# Fitting a two-helix minibinder to a split barrel protein

A phenylalanine, set on a helix with a lysine beside it and a tyrosine one turn along, marks the site we will look at. It belongs to a general stress protein from Bdellovibrionales with an FMN-binding split barrel domain. Every structure and binding effect here is a model's prediction, presumably a reasonable guess, and none was measured.

Target sequence: MDNKSQHSSDPEIRKLGELIKDVKVAMLTTKCADNTLHCSPLMTQQVDFDGDLWFIIAKDSHKVKDISGDDHVNLSYSNAHGTYVSVTGTAELVDDKEKVHQLWSKFYQAYFPQGELDPNIQLLRINVDKAEYWDSPSNPIAKILEFTRLATGKPTKMGEHGTLNLNH

Starting binder, 76 residues: SAAELIAEMISLQRERQRILDEIGRAAEKLAKAERDDDGDDEEEMELLKELVALMKRFDKLGDRYSAARRALAELQ

Co-folded model of the target and the binder:
């Protein structure tokens, strides 16, 4: 009787996870208070996608200021094989030392030489709402994954919503 | 002057584009090193340090770009 994330039963979660798993750098787009957009690189998480995307960023970065004012964000992933993914969601600035420990990597140790307790660490959670992707260079039709959260905050049946937009 | 600020903004964005290209190449090398594993931790660590430096520089140049843009807005 196994209903945890390691069963990976949601096909949309598995699909987005597969699309992004080998991409090391994503571009995060945030909105400034003056309504312009910032786009900046982030090292991708080293854990499997479970419905949220996680990043550790510097607390004094523009990302934190932007997100504090407007939490709507986009993440863009691409690889050398012609796959492109556009993720839409909302950002949350989280204080959770256990999650920082779980995400901690050689990259983050190089970025934060003081280690996991560096006071400039800010955990970022992206609550994913929708992903659009192009994985066929000869067929430019976007495919869509949608992630609707119930009152409990968990993703549900997202692929059925995405099929409504396949005729671009 | 406005012309000087615009020229600085253009120059900063060109440099940030070059940094993104370097980030992309370093990230691809890192992914390959992880796949080809004979356990060359020194190569992996050098690539990680390069990525950290590139990402920090990208952000610093972005701060300078934003400051120039604000200064330009105050002239207009």
């Amino acid at each position: 009787m196994d209903n945890k994330s390691q069963h990976s039963s949601d096909p949309e979660i598995r699909k987005l996870g597969e699309l992004i798993k080998d991409v090391k750098v994503a571009m995060l787009t945030t909105k400034c208070a003056d309504n312009t957009l910032h786009c900046s690189p982030l090292m991708t998480q080293q854990v499997d996608f479970d419905g949220d995307l996680w990043f550790i960023i510097a607390k004094d970065s523009h990302k934190v200021k932007d997100i504090s004012g407007d939490d709507h964000v986009n993440l863009s992933y691409s690889n050398a094989h012609g796959t492109y993914v556009s993720v839409t969601g909302t950002a949350e600035l989280v204080d959770d030392k256990e999650k920082v420990h779980q995400l901690w990597s050689k990259f983050y140790q190089a970025y934060f030489p003081q280690g996991e307790l560096d006071p400039n660490i800010q955990l970022l959670r992206i609550n994913v709402d929708k992903a659009e992707y192009w994985d066929s260079p000869s067929n430019p039709i976007a495919k869509i994954l949608e992630f609707t959260r119930l009152a409990t905050g968990k993703p549900t049946k997202m692929g059925e919503h995405g099929t409504l937009n396949l005729n671009h | 002057s406005a012309a000087e600020l615009i020229a600085e903004m253009i120059s900063l964005q060109r440099e940030r584009q070059r940094i993104l290209d370097e980030i992309g190449r370093a990230a691809e090398k890192l992914a390959k090193a992880e796949r080809d594993d004979d356990g060359d931790d020194e190569e992996e660590m050098e690539l990680l340090k390069e990525l950290v430096a590139l990402m920090k520089r990208f952000d610093k140049l972005g701060d300078r770009y934003s400051a120039a843009r604000r200064a330009l807005a105050e002239l207009q």

That phenylalanine, the target's Phe107, lay near its strand residues Pro41 to Met43, with Lys24, Lys63 and Lys106 around the site. The binder began as our current lead, with positions up to 35 on its first helix and those from 41 on its second. Throughout, the residues being changed are the binder's, and the partners they touch are the target's.

## 1. Arg16Leu/Leu30Met/Asp59Trp/Arg69Lys

Asp59 had a salt bridge with Lys63, and Arg69 had one with Asp34. Arg16 and Leu30 only grazed the target. Predicted binding was greatly reduced. Trp59 lay against Lys63 and Tyr111 and hydrogen-bonded to the Pro41 backbone, but both bridges were gone, which probably outweighed the new packing.

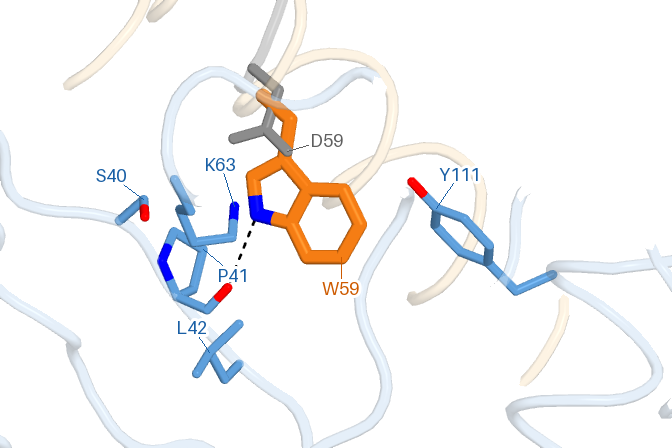
Asp59Trp near target Pro41, Lys63 and Tyr111, with the old side chain gray, the new one orange and target residues blue. These views use one predicted model apiece and draw its polar contacts as dashes; the description keeps to bonds found in a majority of the models.

## 2. Ala27Asp/Glu34Gln/Val52Met/Ser66Thr

Val52 sat against Phe107, Ala110 and Tyr111, and Glu34 paired with Lys24. Ala27 and Ser66 made glancing contacts. This design was expected to be a much weaker binder. It could not be placed reliably on the target, so there were no contacts to explain why.

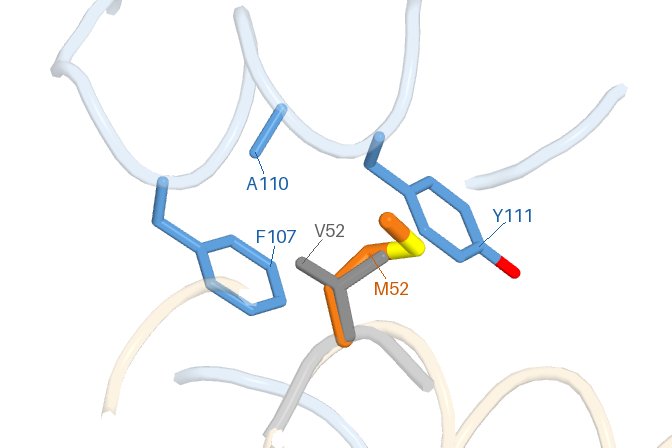
Val52Met beside target Phe107, Ala110 and Tyr111.

## 3. Leu30Phe/Ala31Asp/Leu48Ala/Met55Phe

Leu30 brushed Met43, Ala31 touched Lys24, Leu48 rested on Lys106 and Phe107, and Met55 met Val25, Pro41 and Phe107. The modelled interface improved, and this became the current lead.

Phe30 now covered Lys106 and Phe107 as the smaller Ala48 withdrew. Phe55 spanned Pro41, Leu42, Met43 and Phe107, while Asp31 added a salt bridge to Lys24. Broad rings on a greasy surface and an acid beside a lysine both made chemical sense, though the four changes shared the credit.

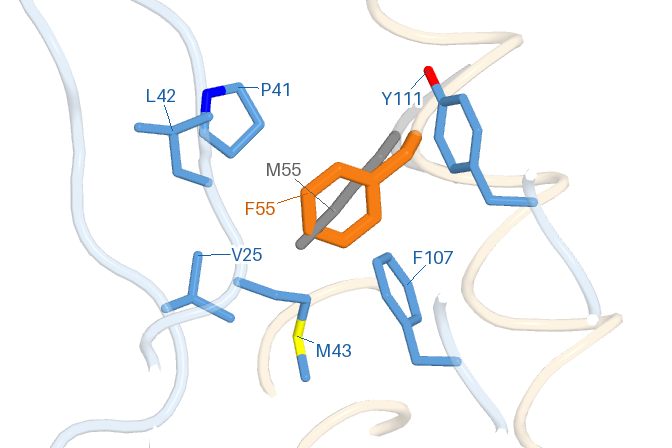
Met55Phe among target Pro41, Leu42, Met43 and Phe107.

## 4. Glu34His/Phe58Thr

In the current lead, Glu34 only skimmed Ser105, and Phe58 lay over Ser40 and Pro41. Predicted binding was essentially unchanged, so the lead stayed. His34 found no lasting partner and Thr58 still reached Pro41, suggesting that this spot did not require a ring.

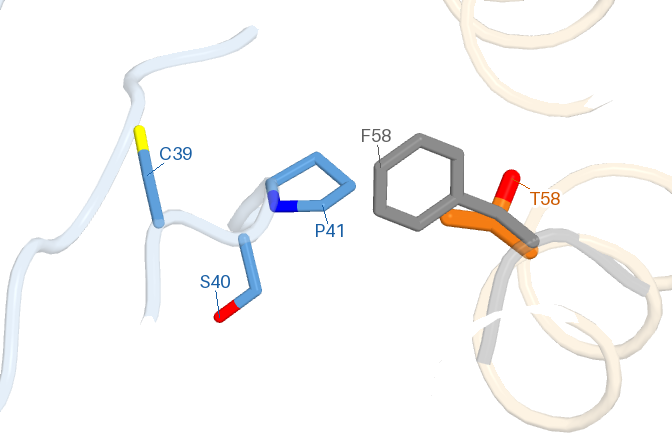
Phe58Thr beside target Ser40 and Pro41.

## 5. Glu22Gln/Glu28Asp/Phe30Tyr/Leu61Ala

Of these four, only Phe30 had steady contacts, with Lys106 and Phe107. The modelled interface came out about level, and the changes were not kept. Tyr30 touched Met43 and Phe107 and hydrogen-bonded to the latter's backbone. Apparently either ring could serve.

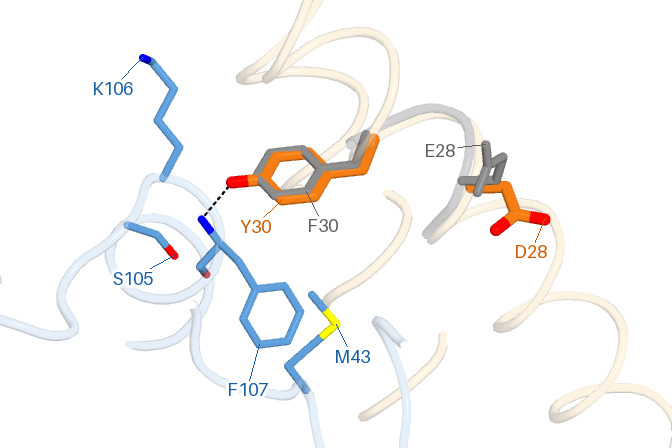
Phe30Tyr and Glu28Asp, with target Met43, Lys106 and Phe107.

## 6. Asp41Glu/Glu44Asn/Leu51Pro/Lys56Leu

Asp41 and Glu44 both formed salt bridges with Lys106. Leu51 touched Met43 and Phe107, and Lys56 leaned on Tyr111. Predicted binding fell sharply. Glu41 kept its bridge, but Asn44 could not, and Pro51 lost Met43. Proline also lacks the backbone hydrogen a helix needs, so it may have strained the binder.

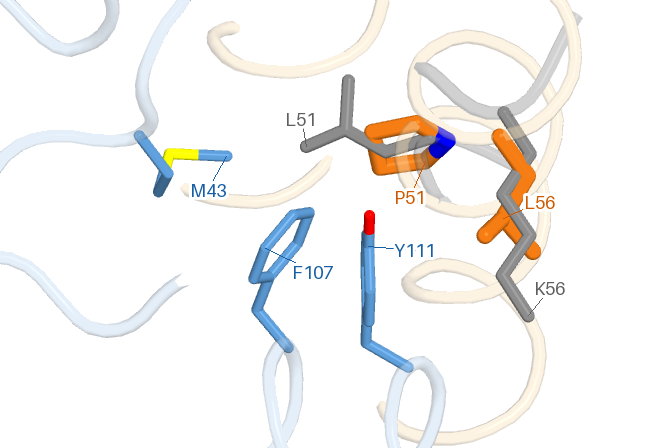
Leu51Pro and Lys56Leu, with target Met43, Phe107 and Tyr111.

## 7. Phe30Arg/Glu44Phe/Met45Val/Lys49Ile

Phe30, Glu44 and Met45 all touched Lys106, while Lys49 just reached Ala110. The result was expected to be a far weaker binder. Phe44 packed against Lys106 and Phe107 without a salt bridge, Arg30 held only Phe107, and Val45 nearly lost contact. Removing an acid and adding a base near a lysine probably hurt.

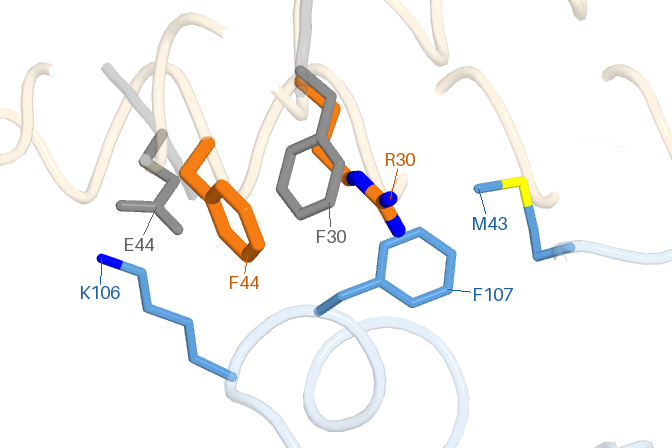
Phe30Arg and Glu44Phe near target Lys106 and Phe107.

## 8. Val52Ala/Asp59Glu

Val52 still faced Phe107, Ala110 and Tyr111, but Asp59 now hardly reached Lys63 or Tyr111. Predicted binding improved, and both changes entered the current lead.

Glu59, one carbon longer, restored the salt bridge with Lys63. Ala52 kept all three partners, and the binder's Phe55 gained Tyr111. The smaller side chain may have let the helix settle closer, although neither change was tested alone.

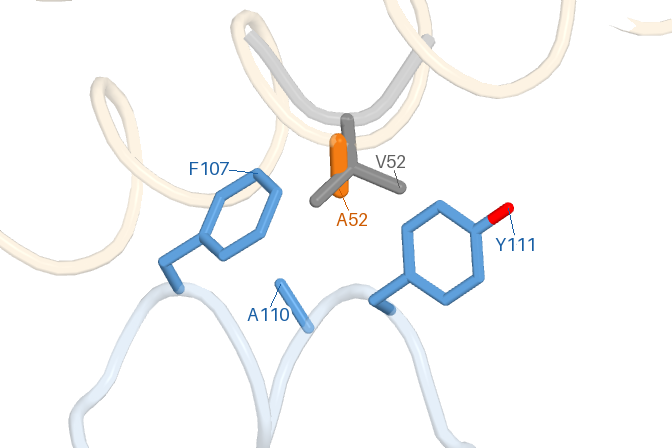
Val52Ala against target Phe107, Ala110 and Tyr111.

## 9. Glu28Asp/Ala48Gln/Lys49Phe/Arg69Lys

Ala48 touched Lys106, and Arg69 engaged Asp34 and Thr36. Glu28 and Lys49 were marginal. The modelled interface deteriorated badly. Gln48 hydrogen-bonded to the Phe107 backbone and Phe49 met Ala110, but the binder's Phe30 left Lys106 and Phe107, perhaps crowded out by the glutamine. Lys69 again failed to bridge to Asp34.

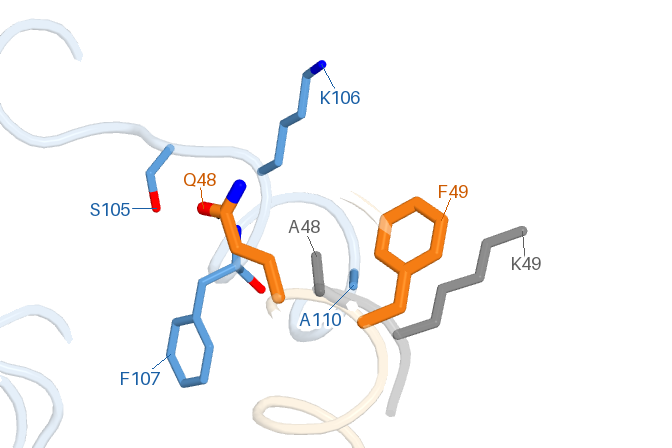
Ala48Gln and Lys49Phe near target Lys106, Phe107 and Ala110.

## 10. Arg16Lys/Leu20Asp/Ala27Gly/Phe55Val

Leu20 rested on Met27 and Pro41, and Phe55 stretched from Pro41 to Tyr111. Arg16 and Ala27 touched only lightly. We got a design expected to be a weaker binder. Val55 retained just Pro41 and Phe107, and the charged Asp20 hardly met Met27. Less hydrophobic burial was the likely cost.

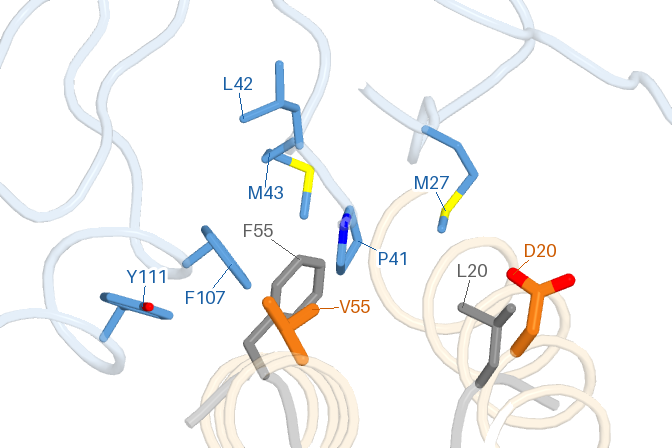
Phe55Val and Leu20Asp, with target Met27, Pro41, Met43 and Phe107.

## 11. Arg16Leu/Ile23Pro/Glu44Ala/Phe55Ile

Ile23 lay on Val25, Glu44 paired with Lys106, Phe55 filled the central patch, and Arg16 grazed Cys39. Predicted binding was heavily reduced. Ile55 reached only Phe107, and Ala44 gave up the bridge. The binder's Leu20 also lost its packing, possibly because Pro23 distorted the first helix.

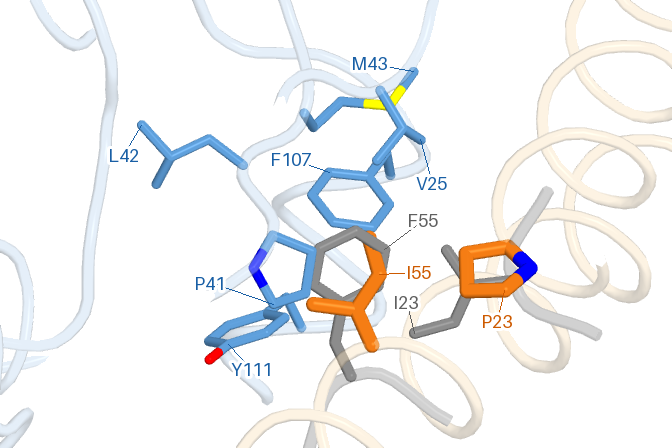
Phe55Ile and Ile23Pro, with target Val25, Pro41 and Phe107.

## 12. Leu20Lys/Ala52Lys

Leu20 contacted Met27 and Pro41, while Ala52 nestled among Phe107, Ala110 and Tyr111. Here the modelled interface deteriorated. Lys20 lost Pro41, and Lys52 lost Phe107 despite a hydrogen bond to the Ala110 backbone. Long, charged side chains seemed a poor match for these nonpolar spots.

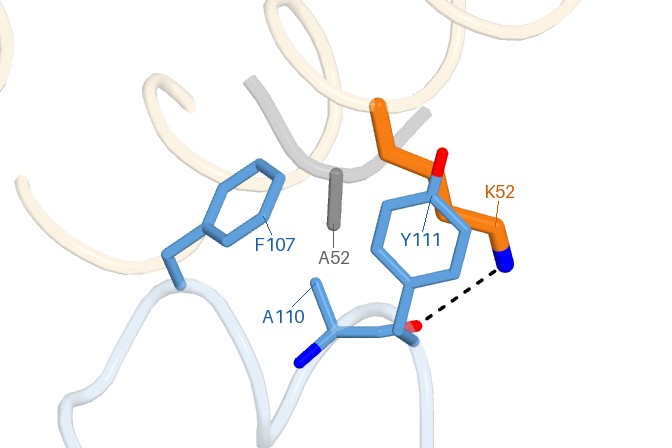
Ala52Lys beside target Phe107, Ala110 and Tyr111.

## 13. Asp31Gln/Ala52Met

Asp31 held the salt bridge to Lys24, and Ala52 had the same three neighbours. A much weaker binder was predicted. Gln31 dropped the bridge, Met52 lost Phe107, and the binder's Phe55 lost Tyr111. Since methionine is nonpolar, this hinted that length itself was a problem at position 52, though the missing acid could also have contributed.

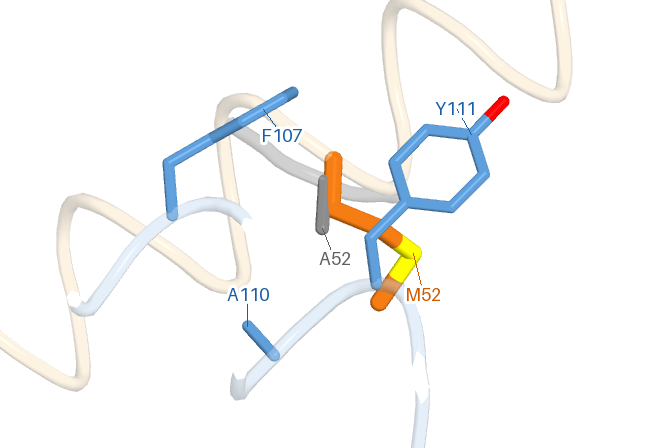
Ala52Met beside target Phe107, Ala110 and Tyr111.

## 14. Leu20Val/Gly24Val

Leu20 lay on Met27 and Pro41, and Gly24 had no regular partner. Predicted binding held about steady, leaving the current lead in place. Val20 kept only Met27, while Val24 picked up Val25, so one small hydrophobic contact may have offset another.

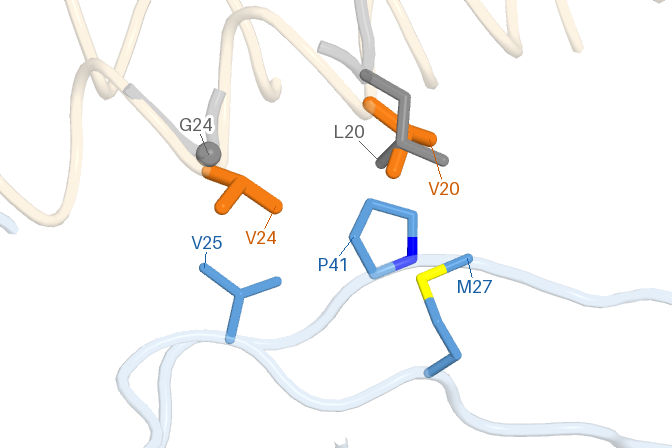
Leu20Val and Gly24Val near target Val25, Met27 and Pro41.

## 15. Phe30Lys/Glu44Lys/Met45Arg/Lys56Leu

Phe30, Glu44 and Met45 surrounded Lys106, and Lys56 hydrogen-bonded to the Tyr111 backbone. The modelled interface suffered a large deterioration. Lys30 and Lys44 made little or no contact, and even the binder's unchanged Asp41 lost its bridge. Three new positive charges near Lys106 probably repelled it. Leu56 kept its packing but had no side-chain hydrogen bond to offer.

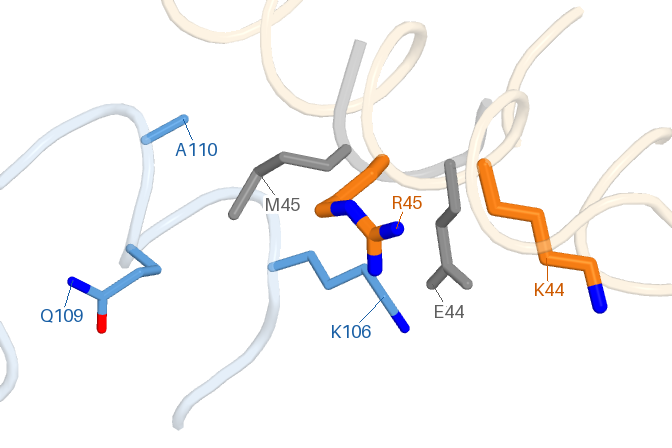
Met45Arg and Glu44Lys, with target Lys106, Gln109 and Ala110.

## 16. Glu59Lys/Arg69Pro

Glu59 was paired with Lys63, and Arg69 with Asp34. Predicted binding was reduced. Lys59 found a new salt bridge with Asp60, but Pro69 made no steady contact. One new bridge apparently did not repay the loss of two, particularly with a proline in the helix.

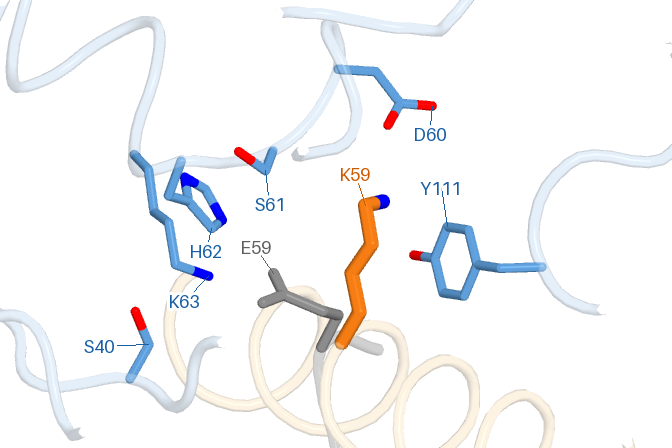
Glu59Lys near target Asp60, Ser61 and Lys63.

## 17. Met45Leu/Lys49His/Phe55Ile/Arg69His

Met45 touched Lys106, Gln109 and Ala110, and Lys49 brushed Ala110. Phe55 occupied the centre, and Arg69 held Asp34. This variant was expected to be a weaker binder. Ile55 lost Pro41, Leu42 and Met43, Leu45 kept only Lys106, and His69 lacked the bridge. His49 settled on Ala110, which seemingly was too little compensation.

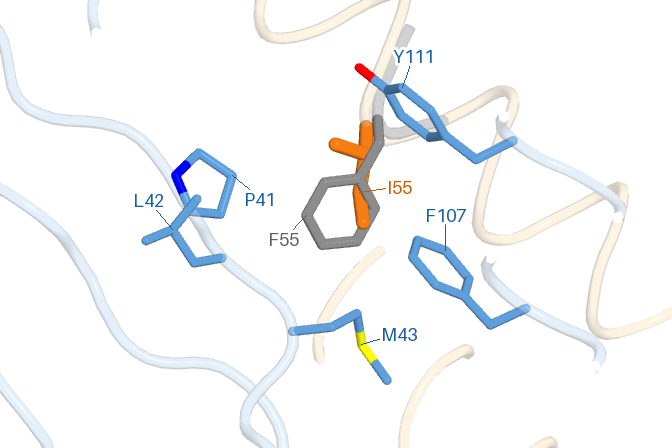
Phe55Ile, with target Pro41, Leu42, Met43, Phe107 and Tyr111.

## What this target wants

The best design came from step 8 and carried Leu30Phe/Ala31Asp/Leu48Ala/Val52Ala/Met55Phe/Asp59Glu. Its interface was confidently modelled, and it was expected to be a much stronger binder than the start.

Final binder: SAAELIAEMISLQRERQRILDEIGRAAEKFDKAERDDDGDDEEEMELAKELAALFKRFEKLGDRYSAARRALAELQ

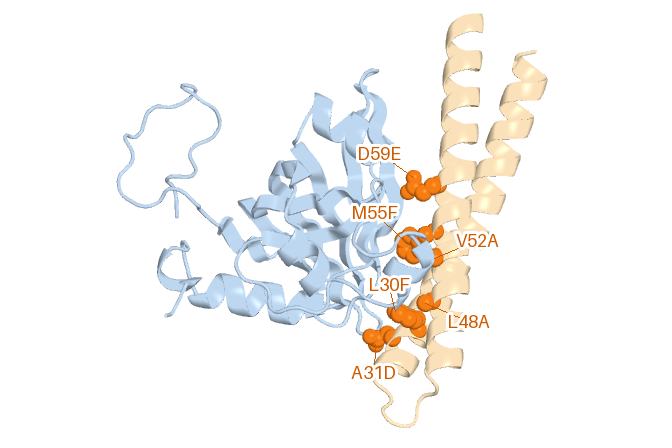
The final complex, with the target pale blue, the binder pale orange and side chains that differ from the start as orange spheres.

Because changes came in groups, each position's role remains an inference. The predictions favor aromatic rings around the target's Phe107: phenylalanine at binder position 55, reaching across to the strand, and phenylalanine or tyrosine at 30. They favor alanine nearby at 48 and 52, with nonpolar support at 20, 23, 45 and 51. Position 58 appears more forgiving.

Around that core, they favor binder acids facing the target's lysines: Asp31 for Lys24, Asp41 and Glu44 for Lys106, and Glu59 for Lys63. The binder's Arg69 suits the target's Asp34. They disfavor long side chains at 52, valine or isoleucine at 55, charge at 20, added positive charge near the target's Lys106, and proline within either helix.